Side-chain substitutions in a minibinder against a Hymenobacter DUF7674 domain

A lone arginine stands among the glutamates and tyrosines of a largely helical site on the target, a DUF7674 domain-containing protein from Hymenobacter. All structures and binding outcomes described here are computed predictions, not assay results.

Target sequence: MIPQAVNIEFSQGHINKVFVALTSTDEELRNYFSKYIHNEYDDDLSERLYYLDIAEIARFLVDKVEMEQTIFFQDLFAQIEVILSKCDSYVDELVVFGLFESIQNNCSHRATDYYYSFDKWLHPISKQKWDGLIDRWEGEDWRDKGIDS

Starting binder, 93 residues: MKYYDLSQEERSEINKRVRKFLRSFGDNPALKLNQGMVIARALSRSGFLSEDEVLEISEEDGEYYIGVDDPEYGEENKKVVEKLIKFIEEILQ

Computed backbone of the complex, before any changes:
């Protein structure tokens, strides 16, 4: 078997590259996130909690789902797939347990489906990891049973 | 009280209290990197999952991601995770 080389472009040591990649997919998202960072940290970025920062992105996205303003999701989820294909384990965790889990939690708080409604945007790596979060709660056969949120 | 029901100003105040609490553990770079997921889960899942369920999920992920099962730091990390979860649940009551 020929070993595959892994090209790591998104890593813990360059975490801002992840946030730039995510927020560059939509002007309103970029502006929202810039305002959040300024208000939250008052120029003292030494105390950033990246999981809280990415949860604010998740909240913005679910707001957009509810407003039916999701045209940019095609570009966003394509970029998420690129990140997941070229990241270290820290960034992988941040995207899955930070971003995806927060999107799912935000939807759950608002009685908005997340079991199936994101399928149209999820690329293969993203879908496996997205479904993996639901698998933890429902077991691996929830799609066969038609379980929803 | 559910974190997701709070305004951005209210969430920021909770976040500041969490960061102040974190400073009480001193400088531990591994804990800061590993703590973020636990903090986000405890904040986001208050009212959905019990303290034990949040801790168990974080411990499982710690074998891969948080370092709770690390042979050198795992026990200390686990104690910090438990304290963080309890603190967050208290401030969200």
């Amino acid at each position: 078997m020929i070993p595959q080389a892994v090209n790591i472009e998104f890593s813990q040591g360059h975490i801002n590259k992840v946030f730039v990649a995510l927020t560059s997919t939509d002007e309103e998202l970029r502006n929202y996130f810039s305002k959040y960072i300024h208000n939250e940290y008052d120029d003292d970025l030494s105390e950033r909690l990246y999981y809280l920062d990415i949860a604010e992105i998740a909240r913005f996205l679910v707001d957009k789902v509810e407003m039916e303003q999701t045209i940019f999701f095609q570009d966003l989820f394509a970029q998420i797939e690129v990140i997941l294909s070229k990241c270290d384990s820290y960034v992988d965790e941040l995207v899955v347990f930070g971003l995806f889990e927060s999107i799912q939690n935000n939807c759950s708080h608002r009685a908005t489906d997340y079991y199936y409604s994101f399928d149209k945007w999820l690329h293969p790596i993203s879908k496996q990891k997205w479904d993996g979060l639901i698998d933890r709660w429902e077991g691996e056969d929830w799609r066969d049973k038609g379980i929803d949120s | 009280m559910k974190y997701y029901d709070l305004s951005q100003e209210e969430r920021s105040e909770i976040n500041k209290r969490v960061r102040k609490f974190l400073r009480s553990f001193g400088d531990n770079p591994a804990l800061k990197l590993n703590q973020g997921m636990v903090i986000a889960r405890a904040l986001s899942r208050s009212g959905f999952l019990s303290e034990d369920e949040v801790l168990e999920i974080s411990e499982e992920d710690g074998e891969y991601y948080i370092g709770v099962d690390d042979p050198e730091y795992g026990e200390e990390n686990k104690k910090v995770v438990e304290k963080l979860i309890k603190f967050i649940e208290e401030i969200l009551q």

The binder's first helix lies against target Glu40, Leu49 and Arg59, and its second against target Tyr51, Phe97 and Glu101. Each trial alters the working design, the best binder so far.

1. As long as p.Arg23Leu/p.Glu60Arg is included, the binder is predicted to underperform the starting design. Leu23, in helix 1, still touches target Glu47 but cannot keep arginine's salt bridge. In helix 3, the charge reversal at 60 removes a bridge to target Arg136. Binder Arg19 also loses its bridge to target Glu40, so several losses may contribute. The starting design stays.

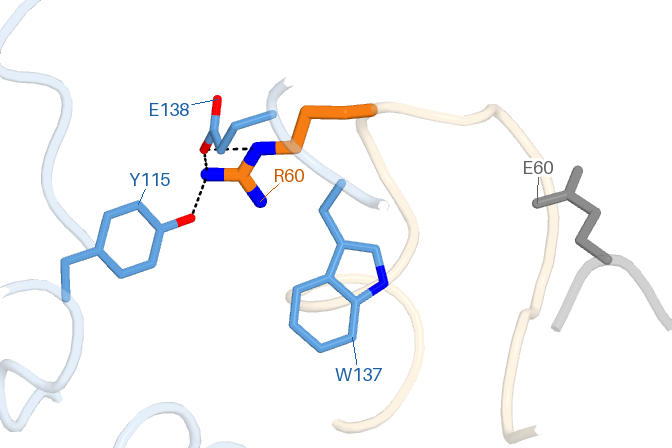
Position 60 in p.Glu60Arg near target Tyr115, Trp137 and Glu138, with the old binder overlaid on the new pose, the old side chain gray, the new one orange and target residues blue. Each close-up shows one of several predicted models, with close polar atoms joined by dashes; the text goes by what most predictions agree on, which may be fewer bonds.

2. Once p.Arg11Trp/p.Arg41Met is made, the modelled interaction is severely undermined. Binder Arg11 in helix 1 pairs with target Glu56, and Arg41 in helix 2 with target Glu101. Neither replacement is charged, and the variant cannot be placed reliably, so the damage cannot be apportioned. Both arginines stay.

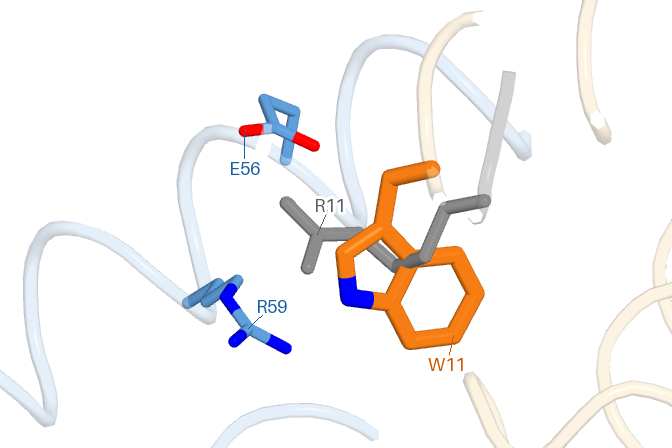
The p.Arg11Trp substitution beside target Glu56 and Arg59.

3. The sequence containing p.Asn34Asp/p.Gln35Leu/p.Asp52Glu is expected to bind more tightly. These positions, in helices 2 and 3, make no lasting target contact before or after. Elsewhere, binder Leu33 meets target Tyr50 and Ala40 meets target Leu52, while Met37, Ile39 and Tyr65 each give up some packing. The benefit seems indirect, and the contacts do not explain it. This becomes the working design.

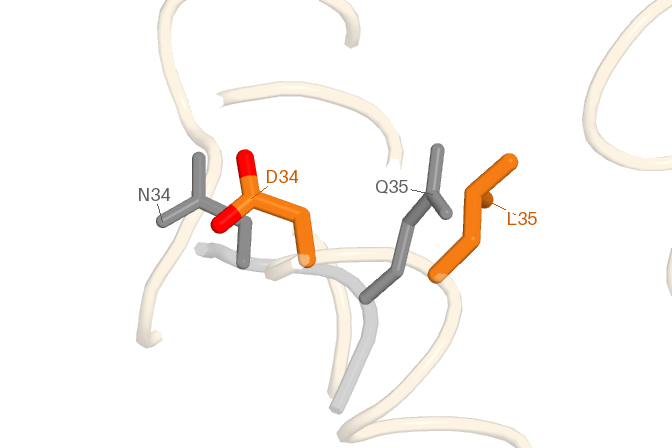
The p.Asn34Asp and p.Gln35Leu substitutions, with no target residue near enough to draw.

4. The predicted interface after p.Asn15Val/p.Val18Met is much less stable. In helix 1, Asn15 hydrogen-bonds to target Glu40 and rests against target Leu52, while Val18 touches target Leu49. Neither replacement holds a contact, and the binder shifts. Valine's inability to hydrogen-bond through its side chain, or methionine's length, may be responsible. The pair is dropped.

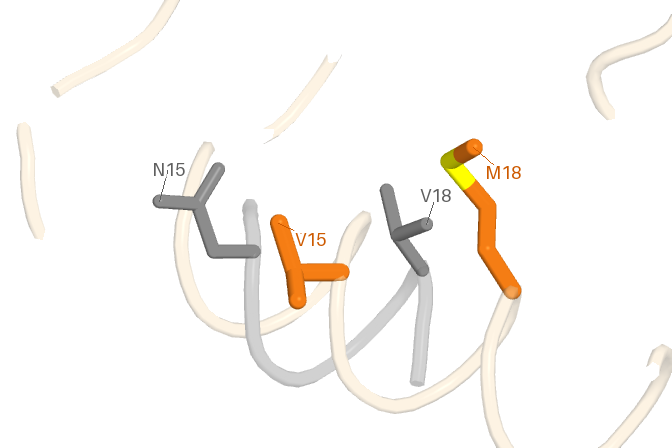
The p.Asn15Val and p.Val18Met substitutions, with the old binder overlaid on the new pose and no target residue within drawing range.

5. The pair p.Arg11His/p.Leu43Met, when placed in the working design, leaves predicted binding about where it was. His11 keeps contact with target Arg59, giving up the bridge to target Glu56 but also the repulsion between neighboring arginines, effects that may cancel. Position 43, in helix 2, only grazes target Leu52 with either side chain. The working design is unchanged.

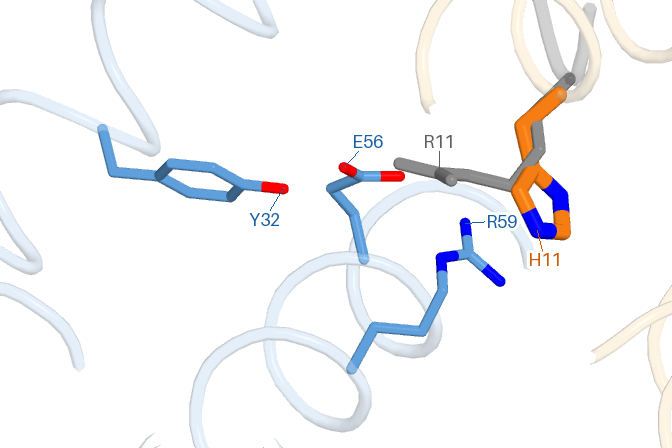
The p.Arg11His substitution near target Tyr32, Glu56 and Arg59.

6. With p.Ser12Asp/p.Arg41Ile included, the binder is predicted to fall far behind the working design, and no dependable pose emerges. Ser12, in helix 1, hydrogen-bonds to target Glu40, which would probably repel aspartate. Arg41 lies against target Tyr51 and Phe97 and pairs with Glu101, a pairing isoleucine cannot supply. The result echoes trial 2, though neither trial isolates Arg41. The pair is discarded.

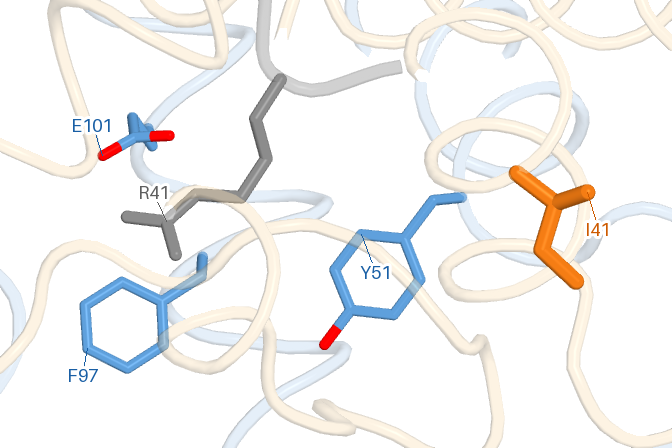
The p.Arg41Ile substitution, laid onto the earlier pose beside target Tyr51, Phe97 and Glu101.

7. Once p.Arg11Glu/p.Arg45Thr is made, the computed interaction is greatly weakened. Glu11 bridges to target Arg59 but now faces a like charge in target Glu56. Position 45, in helix 2, merely brushes target Asn105 before and after. Since histidine is tolerated at 11, acid beside Glu56 may matter more than the loss of arginine, although Thr45 could also unsettle its helix. Neither is kept.

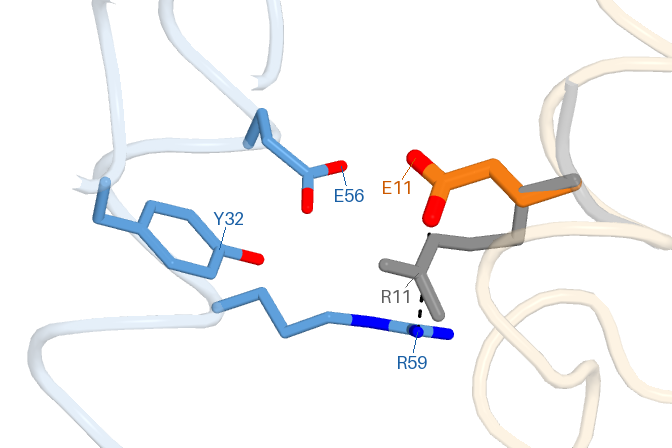
The p.Arg11Glu substitution near target Tyr32, Glu56 and Arg59.

8. The sequence containing p.Val18Thr/p.Gly47Asn is predicted to grip the target more tightly. Threonine, close to valine in shape, preserves the contact with target Leu49. Position 47, in helix 2, has no persistent contact in either form. Binder Asn15 gains hydrogen bonds to target Tyr36 and Tyr41, suggesting a subtle reseating of helix 1, while binder Leu22 leaves target Leu49. Both substitutions are carried forward.

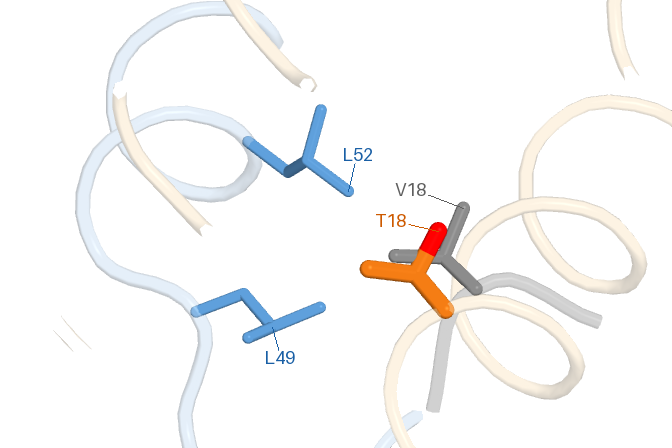
The p.Val18Thr substitution beside target Leu49 and Leu52.

9. The interface after p.Tyr4Ala/p.Arg19Gly is less stable in the prediction. Ala4, in the N-terminal loop, keeps a backbone hydrogen bond to target Arg59 and touches His109, but loses the ring's contacts with target Asn105 and Asn106. Gly19, in helix 1, surrenders arginine's bonds to target Glu40 and its packing along Tyr41 and Glu47, and scarcely reaches Leu49. Either truncation could account for the decline, and neither is retained.

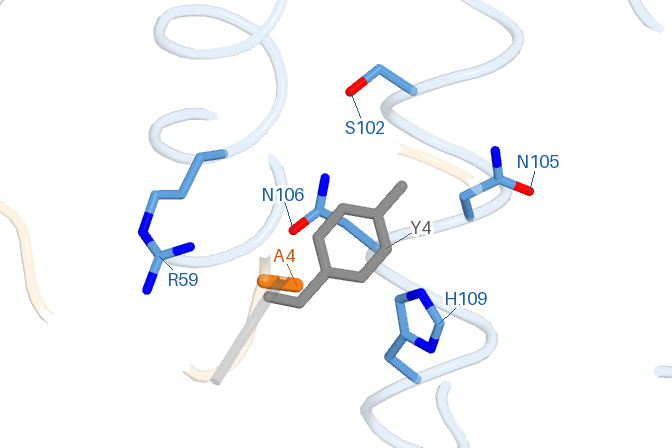
The p.Tyr4Ala substitution near target Arg59, Asn105, Asn106 and His109.

10. Placing p.Asn15His/p.Gly36Arg in the working design shifts predicted binding unfavorably. His15 keeps the hydrogen bond to target Tyr36 but not that to Tyr41. In helix 2, Gly36 grazes target Tyr51, whereas Arg36 reaches target Leu49, and binder Leu33 loses target Tyr50. The larger side chains may crowd a close fit. The working design stands.

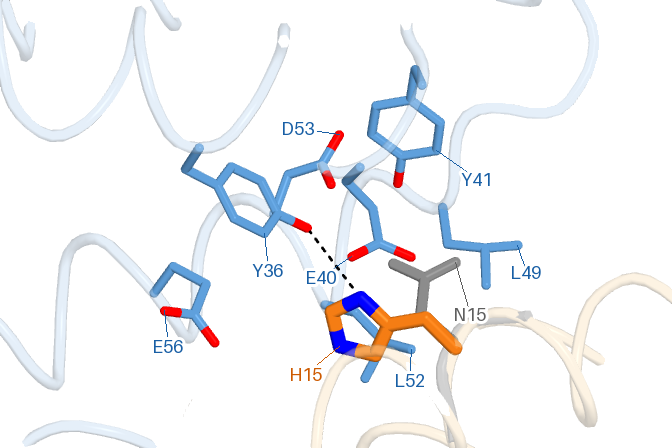
The p.Asn15His substitution among target Tyr36, Glu40, Tyr41 and Leu52.

11. As long as p.Lys2Glu/p.Glu56Asn is included, the binder is expected to track the working design closely. Loop position 2 touches target His109 with either charge, and binder position 56, in helix 3, makes no regular contact. Charge seems to matter little at these positions. The pair is not adopted.

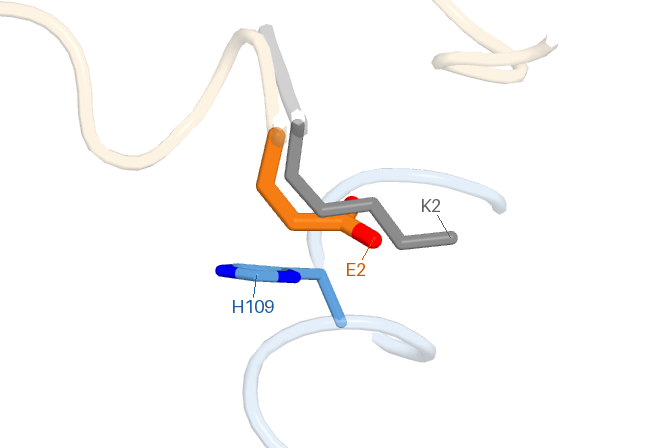
The p.Lys2Glu substitution beside target His109.

12. Once p.Arg19Ser/p.Glu60Ile is made, the predicted interaction is undermined. Serine, like glycine, is too short to replace arginine's network around target Glu40, and binder Asn15 trades its hydrogen bond to target Tyr41 for one to Glu40. Ile60 finds target Glu93 and Phe97, where Glu60 by now has no stable partner. The loss shared with trial 9 points to Arg19, and the pair is set aside.

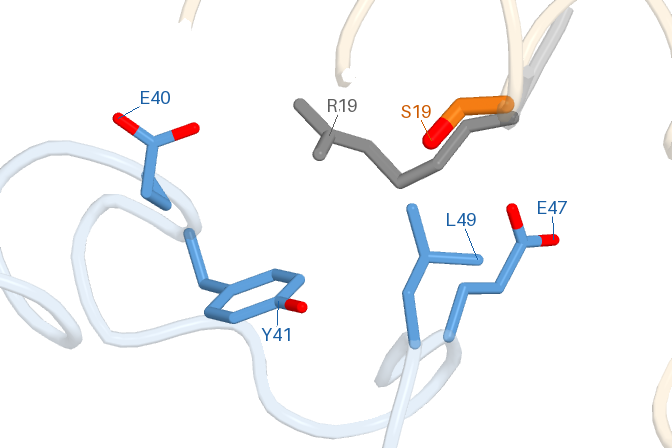
The p.Arg19Ser substitution near target Glu40, Tyr41, Glu47 and Leu49.

13. The sequence containing p.Glu63Asp/p.Ile91Lys is predicted to bind far more loosely. Neither position, in helices 3 and 4, holds a target contact before or after, yet binder Asn15 loses its grip on target Tyr36, Glu40 and Tyr41. One possibility is that lysine disturbs hydrophobic packing within the binder, but the contacts cannot establish this. Neither substitution is kept.

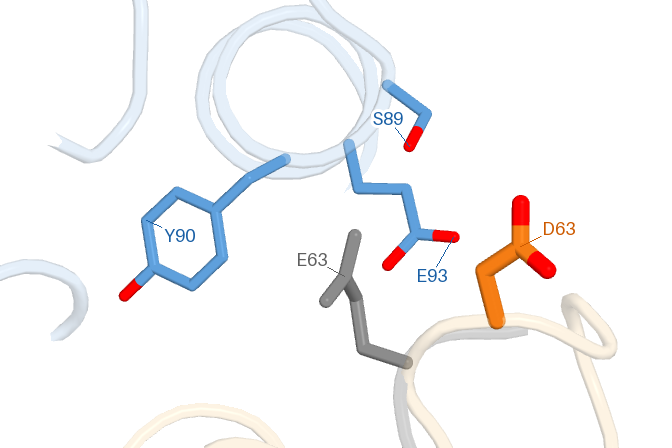
The p.Glu63Asp substitution near target Ser89, Tyr90 and Glu93.

14. The interface after p.Glu51Leu/p.Asp61Glu, both in helix 3, is modelled as more stable. Asp61 has lost its starting bridge to target Arg136 and only skims target Glu93; the longer Glu61 restores that bridge. Position 51 stays clear of the target. Binder Leu33 also gains target Gln12 and Tyr90, and Phe48 gains target Asn105, so the bridge may be only part of the benefit. This becomes the working design.

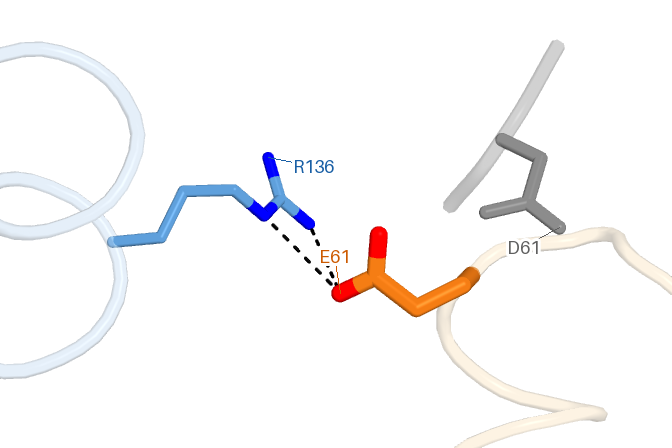
The p.Asp61Glu substitution beside target Arg136, with the old binder overlaid on the new pose.

15. The pair p.Ser24Gln/p.Glu82Lys, when placed in the working design, shifts computed binding favorably. Neither position, in helices 1 and 4, engages the target. Binder Ala30 and Met37 gain target Tyr90 and Phe97 respectively, but Asp34 approaches the like-charged target Glu93, and Tyr4, Asn15 and Leu33 each lose a contact. These mixed changes leave the cause unclear. Both substitutions are kept.

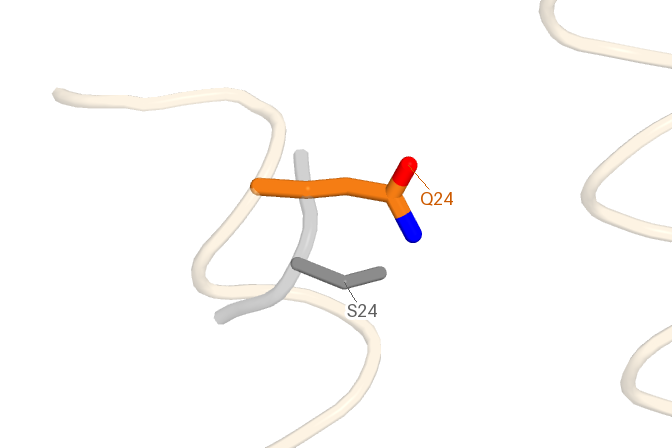
The p.Ser24Gln substitution, with no target residue close enough to draw.

The best design combines trials 3, 8, 14 and 15 and is predicted to bind far better than the start. In its confidently modelled interface, binder Asn47 now hydrogen-bonds to target His109, although Glu61 no longer holds a steady contact.

Final sequence: MKYYDLSQEERSEINKRTRKFLRQFGDNPALKLDLGMVIARALSRSNFLSLEEVLEISEEEGEYYIGVDDPEYGEENKKVVKKLIKFIEEILQ

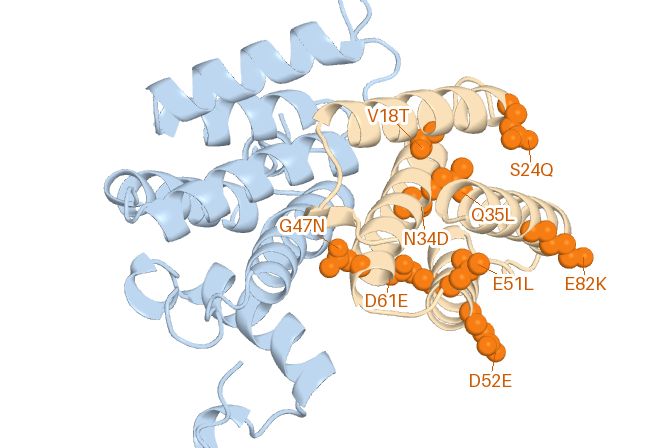
The final complex, with the target pale blue, the binder pale orange and side chains that differ from the start shown as orange spheres.

Because substitutions come in groups, the preferences of single positions remain inferences. Around target Glu40, Tyr41, Glu47 and Leu49, the predictions favor a binder with long, positive side chains at 19 and 23, compact hydrogen-bonding ones at 12 and 15, and a small branched one at 18. Along target Tyr50, Tyr51, Tyr90 and Phe97, they favor the nonpolar Ala30, Leu33, Met37 and Ala40, with Arg41 reaching target Glu101. Near target Asn105 and His109, they favor aromatic rings at 4 and 48 and polar groups at 5, 44 and 47. Arginine or histidine suits position 11, facing target Glu56 and Arg59. The predictions argue against acids at 11 or 12, a nonpolar residue at 41, truncation at 19, added bulk at 15 or 36, and assuming that a position away from the target, such as 91, is free to change.